Substitutions in a minibinder against an acetyltransferase

The target, an acetyltransferase sequence from the Rhizobium/Agrobacterium group: MNEISVTIESPLQSEVSSLLLQSDAVAAKLYPGEYRRRIDAGFLAKPGTYVLVARLAERAAGMCVLFDRGDFSTELKRMIVDAKSRGYGVGRALLQGAEMQAMKLGALTMLLEVGTRNTEAQQLYRRGGYQSCDPFPPYAGSPISLFMMRHLAASTPRS

The starting binder, 65 residues long: MYVLTVKAEYLSGKQEVKLFFFDDLEEAEKKEREAEKKAEELVKSGKLSENYYIKLEEADEDDKY

Predicted structure:
């Protein structure tokens, strides 16, 4: 039996910084020469921003960042699964945790941007019910980016 | 293969998602029943929201990203 636990945690942890650095290194390899805005822990501590951490036992196995867009939608960013933690369902758990928080915020739609060369993440999202969509503000279209969305209202709990 | 999903919101405001993966259905069903009992106890003690979610479902190997 494998157990994964996802909670909202402070971004001000060495484990979070380490995962963000790992993500930046992967992106630099996949898209050499492309500019990317780095996200540091201080930026993630802002209101309306939620850092979700997946743990296998006590070890941080992955993270993602949820931004509340304030228009009944949220954006999922920085889906990161530690290389040593692949194959344990960490990404699936993070996605469900992010969707739970989005629904708590009253969001009806989850939006995301994923790299065209990041086929593992694309497969995760498609299995999670995400489908392709047009770029959403502030994004313009890009040859290295895909945009996906999921309607969360269909998952509303019974009242 | 089977996955048990538990989603919980505590009255403190903390929320938690847990996923458990099993090869054996009987083991998964036992864990599901244990999770249901624990959630009911936490609701009765005033620690957990009544809005918890517990679901057992079949999953294949490609679901373990």

The site had three parts: the target's N-terminal segment and edge strand (Met1 to Ile8), a loop and helix (Gly87 to Lys104), and a further helix bearing Leu124 and Arg127. The binder's second strand paired with the target's edge strand and rested side chains on the first of those helices, while its C-terminal tail reached the loop around target Gly89. All structures and binding outcomes here were computed predictions, not measurements. Each variant was compared with its parent, the best design up to that point.

1. The first variant combined T5A, F22M and E57A. Binder Thr5 had grazed target Gln96, Phe22 had rested on target Met1, and Glu57 had formed a salt bridge with target Arg92. Per the model, the combination probably lowered affinity. Ala5 and Met22 kept the old contacts, but Ala57 made no steady one. The lost charge pair was the likeliest cause, though it was not tested alone.

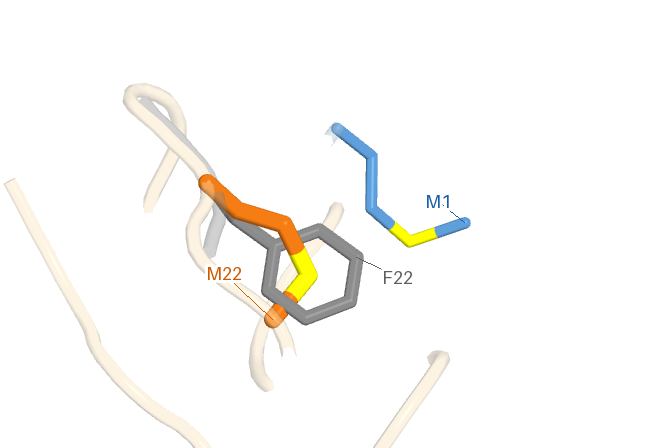
F22M beside target Met1, with the old side chain gray, the new one orange and target residues blue. Here and below, any dashes link polar atoms that lie close in one sampled model; the discussion ignores those that don't recur across predictions.

2. L19Q altered a second-strand residue that paired its backbone with target Ile4 and packed against target Arg92 and Ala93. With it applied, the predicted interaction weakened. Gln19 kept the pairing and hydrogen-bonded to target Gln96, but no longer packed on that arginine. Binder Asp63 also lost its salt bridge to target Arg92, and Val17 its contact with target Met100. In this setting, the new hydrogen bond apparently did not repay those losses.

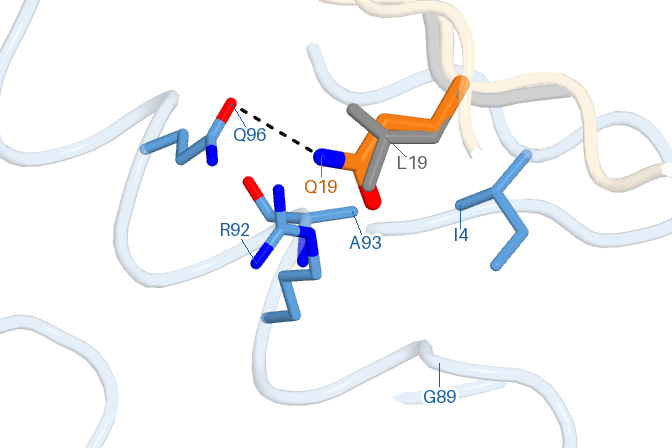
L19Q among target Ile4, Arg92, Ala93 and Gln96.

3. K7S, E9Y and Y65V came together. Binder Lys7 had lain on target Gln96 and Met100, and Glu9 had paired with target Lys104. The terminal Tyr65 had packed against target Val81, Gly91, Glu120 and Leu124, with backbone hydrogen bonds to target residues 89 to 91. The variant behaved as a poorer binder in the model. Ser7 touched only target Met100, Tyr9 replaced the salt bridge with packing, and Val65 kept just a backbone bond to target Val90. Any of these could have contributed.

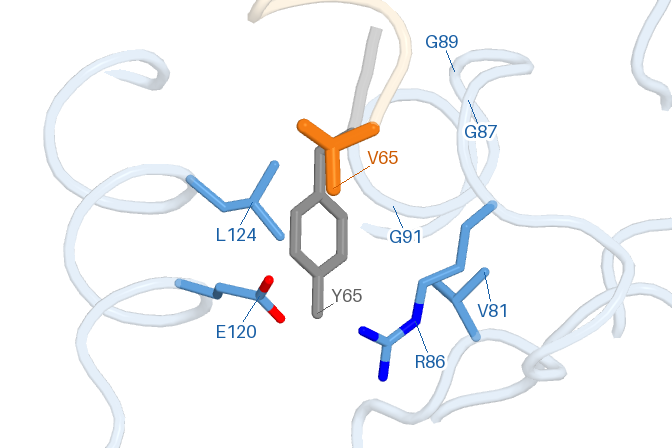
Y65V near target Val81, Gly89, Gly91, Glu120 and Leu124.

4. Y65N, on its own, replaced that same well-packed terminal tyrosine. The substitution was predicted to strengthen the interaction, and the variant became the parent. Asn65 gave up the aromatic packing and made backbone hydrogen bonds to target Gly91 and Arg92, while binder Asp63 gained packing on that arginine. A small polar residue may have seated the tail better at the start of the helix, where backbone NH groups often lack partners.

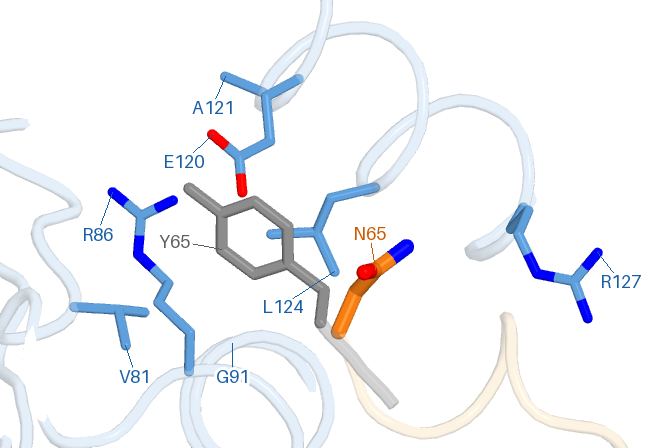
Y65N near target Val81, Gly91, Glu120, Leu124 and Arg127.

5. K64R changed a tail residue that touched target Gly87 and made backbone bonds to target Tyr88 and Gly89. This variant was expected to bind about as tightly as the parent, which was retained. Arg64 reproduced those contacts, although its two neighbors each lost a contact with target Arg92. Since the position worked largely through its backbone, either long basic side chain seemed to serve.

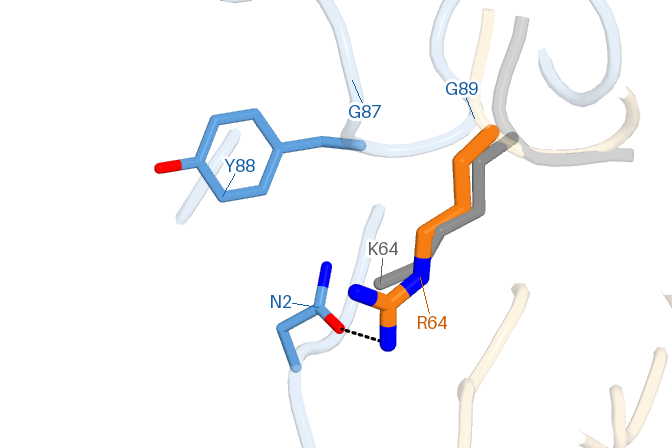
K64R beside target Gly87, Tyr88 and Gly89.

6. D63E lengthened a tail acid that had formed salt bridges with target Arg92 and Arg127. The modelled interface was likely on a par with the parent's, so the substitution was not kept. Glu63 held only the first bridge, and binder Asp62 also let go of target Arg127. The contacts did not explain why these losses cost so little.

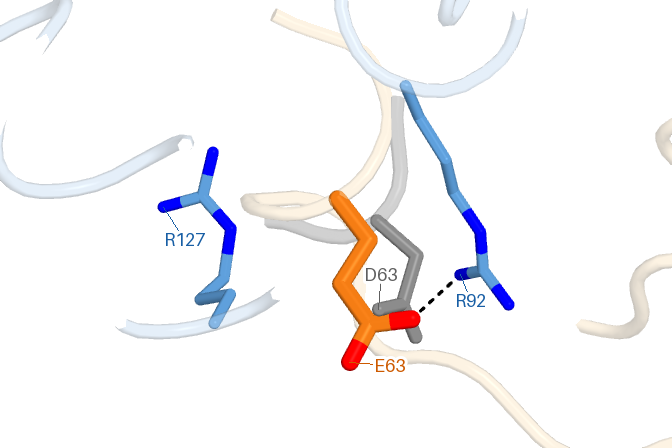
D63E with target Arg92 and Arg127.

7. F21W enlarged a second-strand residue that paired with the backbone of target Asn2 and packed on target Gly89. Per the model, it probably did not alter affinity, and the parent stayed. Trp21 added a hydrogen bond to the backbone of target Tyr88 and packing on target Arg92, but binder Asn65 lost both its backbone bonds. Gains on the strand may have been offset in the tail.

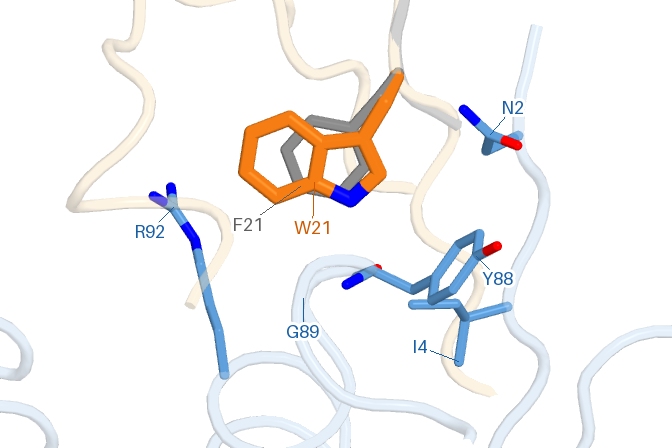
F21W among target Asn2, Tyr88, Gly89 and Arg92.

8. V17S was combined with E27K and Y52H. Binder Val17 had paired with target Val6 and packed against target Gln96, Gly97 and Met100. Glu27 had only brushed target Met1, and Tyr52 had no steady contact. With these applied, predicted binding weakened sharply. Ser17 kept the backbone pairing but none of the packing, and neighboring Glu16 lost its hold on target Ser5 and Thr7. The other two positions made little or no contact, so losing a nonpolar side chain against the helix was the most plausible cause.

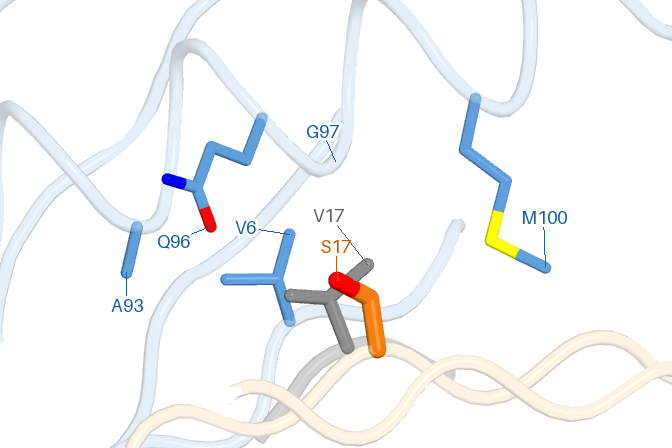
V17S facing target Val6, Gln96, Gly97 and Met100.

9. L19Q returned, with E50P and K64R. Binder Leu19 had packed on target Arg92 and Ala93, Glu50 had grazed target Ser159, and Lys64 had bound the target's Gly87 loop. The variant behaved as a compromised binder in the prediction. Gln19 kept the packing and hydrogen-bonded to target Arg92 and the backbone of target Gly89, Arg64 still held the loop, and Pro50 made no steady contact. As in variant 2, binder Asp63 lost its bridge to target Arg92, which may have mattered.

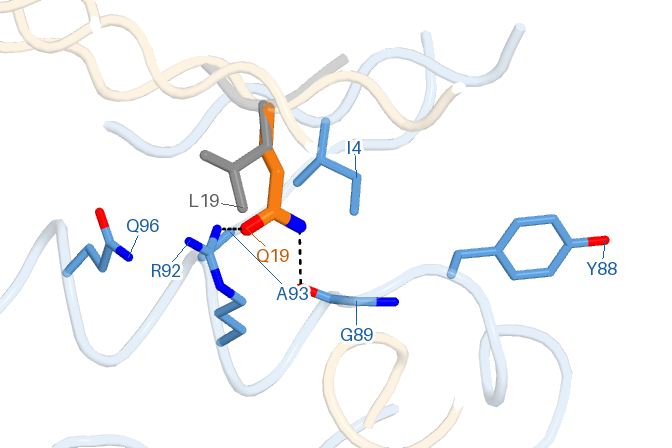
L19Q among target Ile4, Gly89, Arg92 and Ala93.

10. K7I, L19Y and N65G altered three contact points: binder Lys7 on target Gln96 and Met100, Leu19 on target Ile4, Arg92 and Ala93, and Asn65 on target Gly91 and Arg92. Together they were predicted to weaken the interaction severely. The model could not place the binder with confidence, leaving no contacts to read. Crowding by tyrosine or a looser glycine terminus were possible reasons, but only guesses.

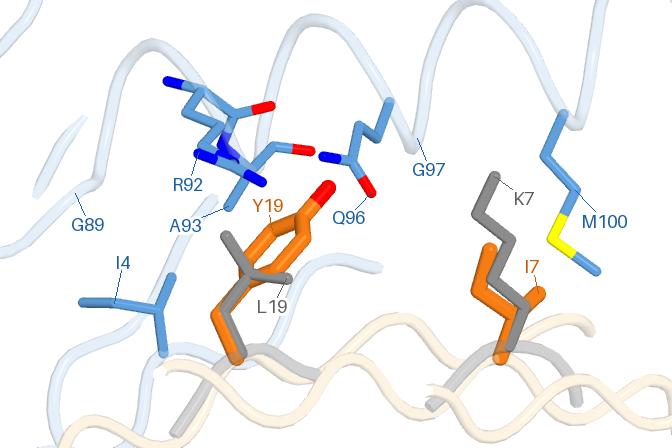
L19Y and K7I laid onto the parent's pose, near target Ile4, Arg92, Ala93, Gln96 and Met100.

11. Q15S and Y53E accompanied L19Q. Binder Gln15 had packed on target Met100 and Lys104, Leu19 on target Arg92 and Ala93, and Tyr53 had no steady contact. This variant was expected to bind more tightly, and it became the parent with all three substitutions. Ser15 stayed on target Met100 and hydrogen-bonded to target Lys104, while Glu53 only skimmed target Arg158. Gln19 made the same contacts as in variant 9, and binder Val3 and Thr5 joined it at target Arg92. Because L19Q had fared worse twice, the gain probably came from its companions or from the combination.

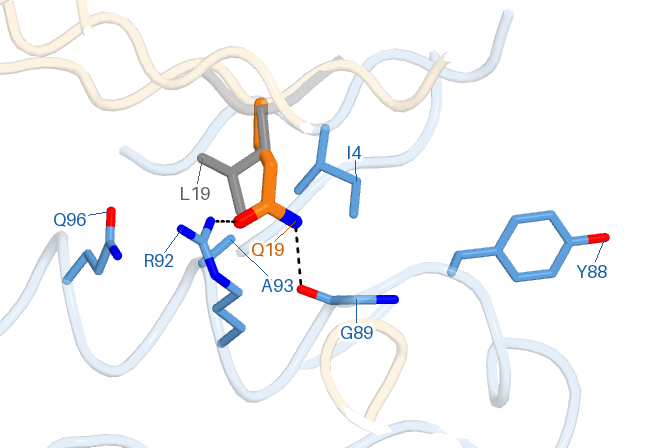
L19Q with target Ile4, Tyr88, Gly89, Arg92 and Ala93.

12. A35S changed a residue in the binder's helix that had no steady target contact. The modelled interface was likely equal to the parent's, and the substitution was dropped. Ser35 made no steady contact either, as might be expected of a small change away from the site.

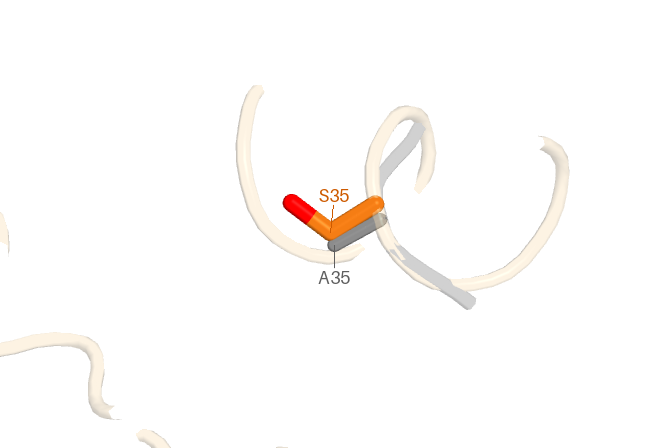
A35S, with no target residue close enough to be drawn.

13. G13D, K18W and Y52E came together. The backbone of binder Gly13 had hydrogen-bonded to target Lys104, Lys18 had paired with target Glu3, and Tyr52 had rested on target Arg158. Per the model, affinity probably fell a long way, and no reliable binding arrangement emerged. Glycine can adopt backbone shapes that aspartate strains to match, and tryptophan put bulk beside the paired strands, but the cause remained unresolved.

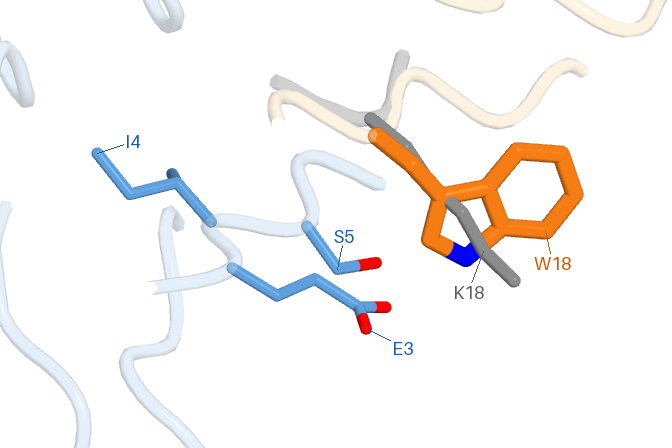
K18W laid onto the parent's pose, beside target Glu3, Ile4 and Ser5.

14. E36D was combined with D63Q and N65D. Binder Glu36 and Asp63 had formed salt bridges with target Arg158 and Arg127, respectively, and Asn65 had bonded to the backbone of target Gly91, Arg92 and Glu120. With these applied, predicted binding was far weaker. Asp36 lost contact, Gln63 hydrogen-bonded to target Arg92 instead, and Asp65 bonded only to target Gly87. Binder Asp60 also lost its bridge to target Arg127. This suggested a displaced tail, perhaps because its charge had been moved.

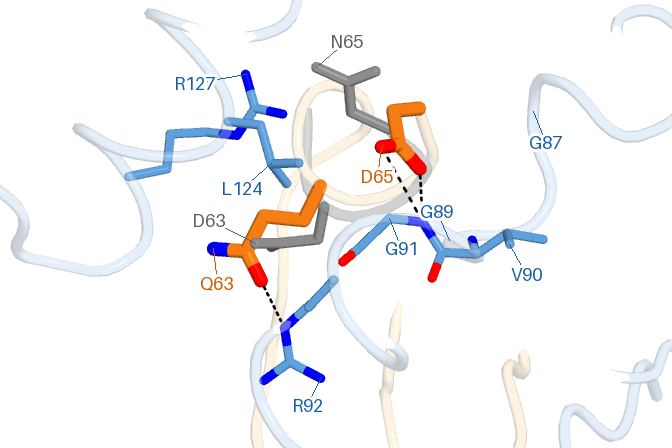
N65D and D63Q near target Gly87, Gly91, Arg92 and Arg127.

15. E9R and E16D accompanied E36D. Binder Glu9 had paired with target Lys104, Glu16 had hydrogen-bonded to target Ser5 and packed on target Thr7, and Glu36 had paired with target Arg158. The variant behaved as a much poorer binder in the model. Arg9 touched only target Met100, Asp16 moved its hydrogen bond to the backbone of target Val6, and Asp36 again lost contact. Placing a positive charge near the target's lysine was a likely contributor.

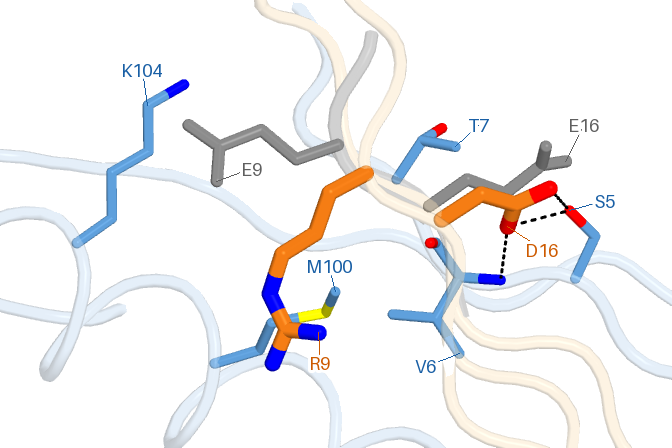
E16D and E9R near target Ser5, Val6, Thr7, Met100 and Lys104.

16. K14Q, F20Y and D63N were made together. Binder Lys14 had rested on target Thr7, Phe20 on target Met1 and Glu3, and Asp63 had paired with target Arg127. The set was predicted to weaken the interaction greatly. Tyr20 kept the old contacts, but Gln14 lost its own and Asn63 only grazed target Arg92 and Arg127. Binder Glu9 also lost its bridge to target Lys104. As in variant 14, neutralizing position 63 may have hurt, though neither variant isolated it.

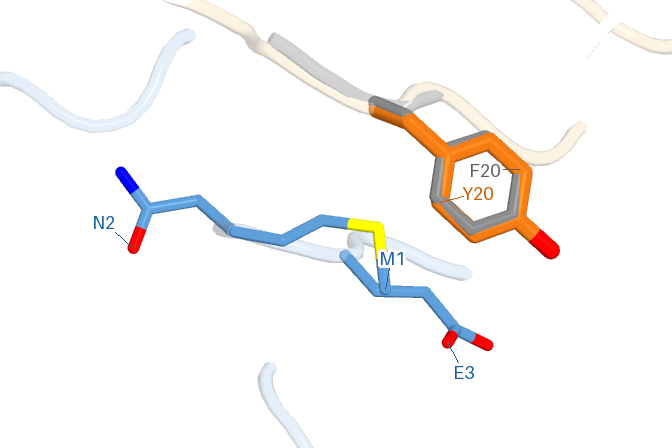
F20Y beside target Met1, Asn2 and Glu3.

17. F20L, E36W and D62M came together. Binder Phe20 had packed on target Met1 and Glu3, while Glu36 and Asp62 had formed salt bridges with target Arg158 and Arg127, respectively. This variant was expected to bind more tightly and became the parent. Leu20 added packing on target Asn2, Met62 still lay against target Arg127, and Trp36 had no steady contact. Both bridges were gone, as was that between binder Lys18 and target Glu3, so all three seemed dispensable here. A better fit at the target's N-terminus may have helped, but no single substitution could be credited.

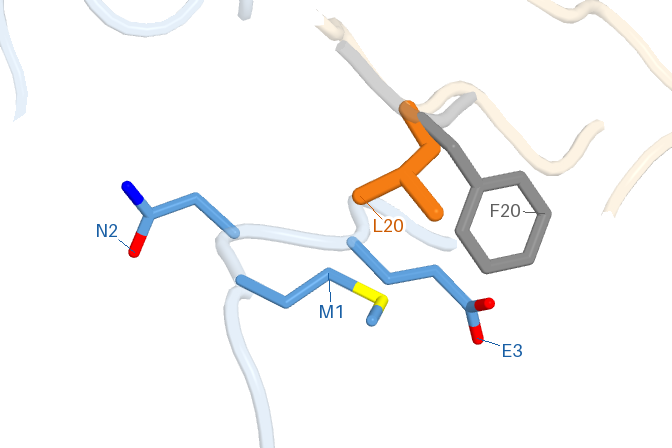
F20L against target Met1, Asn2 and Glu3.

18. S15N was combined with V17E and D60P. Binder Ser15 had contacted target Met100 and Lys104, Val17 had paired with target Val6 and packed on target Gln96 and Gly97, and Asp60 had bridged to target Arg127. The modelled interface was likely far worse than the parent's, with no trustworthy placement of the binder. A charge in the valine's snug position was a plausible cause, consistent with variant 8, although the other substitutions could also have mattered.

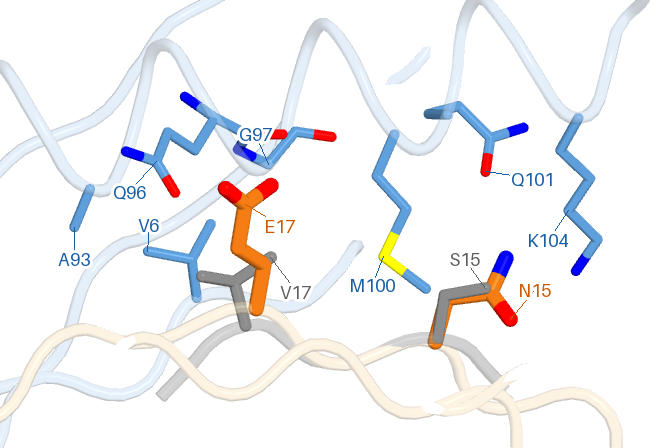
V17E and S15N laid onto the parent's pose, near target Val6, Gln96, Gly97, Met100 and Lys104.

Variant 17 was the best design overall, carrying Q15S, L19Q, F20L, E36W, Y53E, D62M and Y65N. Its interface was modelled with confidence, and its predicted binding was far better than that of the starting binder.

The final sequence: MYVLTVKAEYLSGKSEVKQLFFDDLEEAEKKEREAWKKAEELVKSGKLSENYEIKLEEADEMDKN

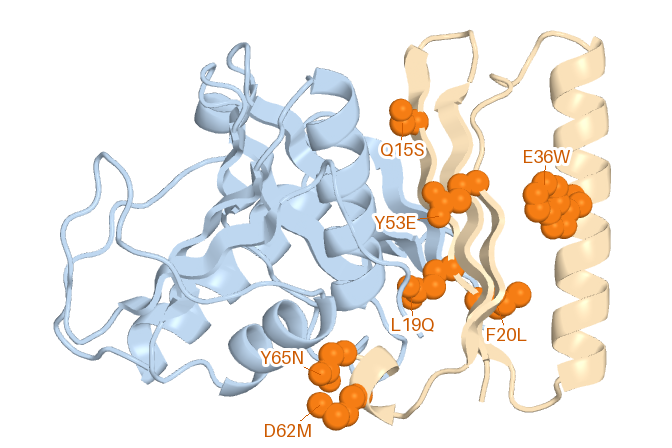
The final complex, with the target pale blue, the binder pale orange and side chains that differ from the start as orange spheres.

For this target, the predictions favored a binder strand paired with target Ile4 and Val6 through positions 19 and 17. Position 17 appeared to need a compact nonpolar side chain such as valine against the target's helix. At 19, leucine served, and glutamine came with a gain only alongside Ser15 and Glu53. Leucine at 20 suited the target's N-terminus. In the tail, the predictions favored backbone bonds to target Gly89, Gly91 and Arg92, with lysine or arginine at binder position 64 and asparagine over tyrosine at 65.

They also favored acids facing the target's basic residues: binder Glu9 at target Lys104, Glu57 at target Arg92, and Asp60 and Asp63 at target Arg127, with glutamate tolerated at 63. The changes to avoid, all inferred from combined substitutions, were removing those acids, putting a polar or charged residue at 17, and placing valine, glycine or aspartate at 65.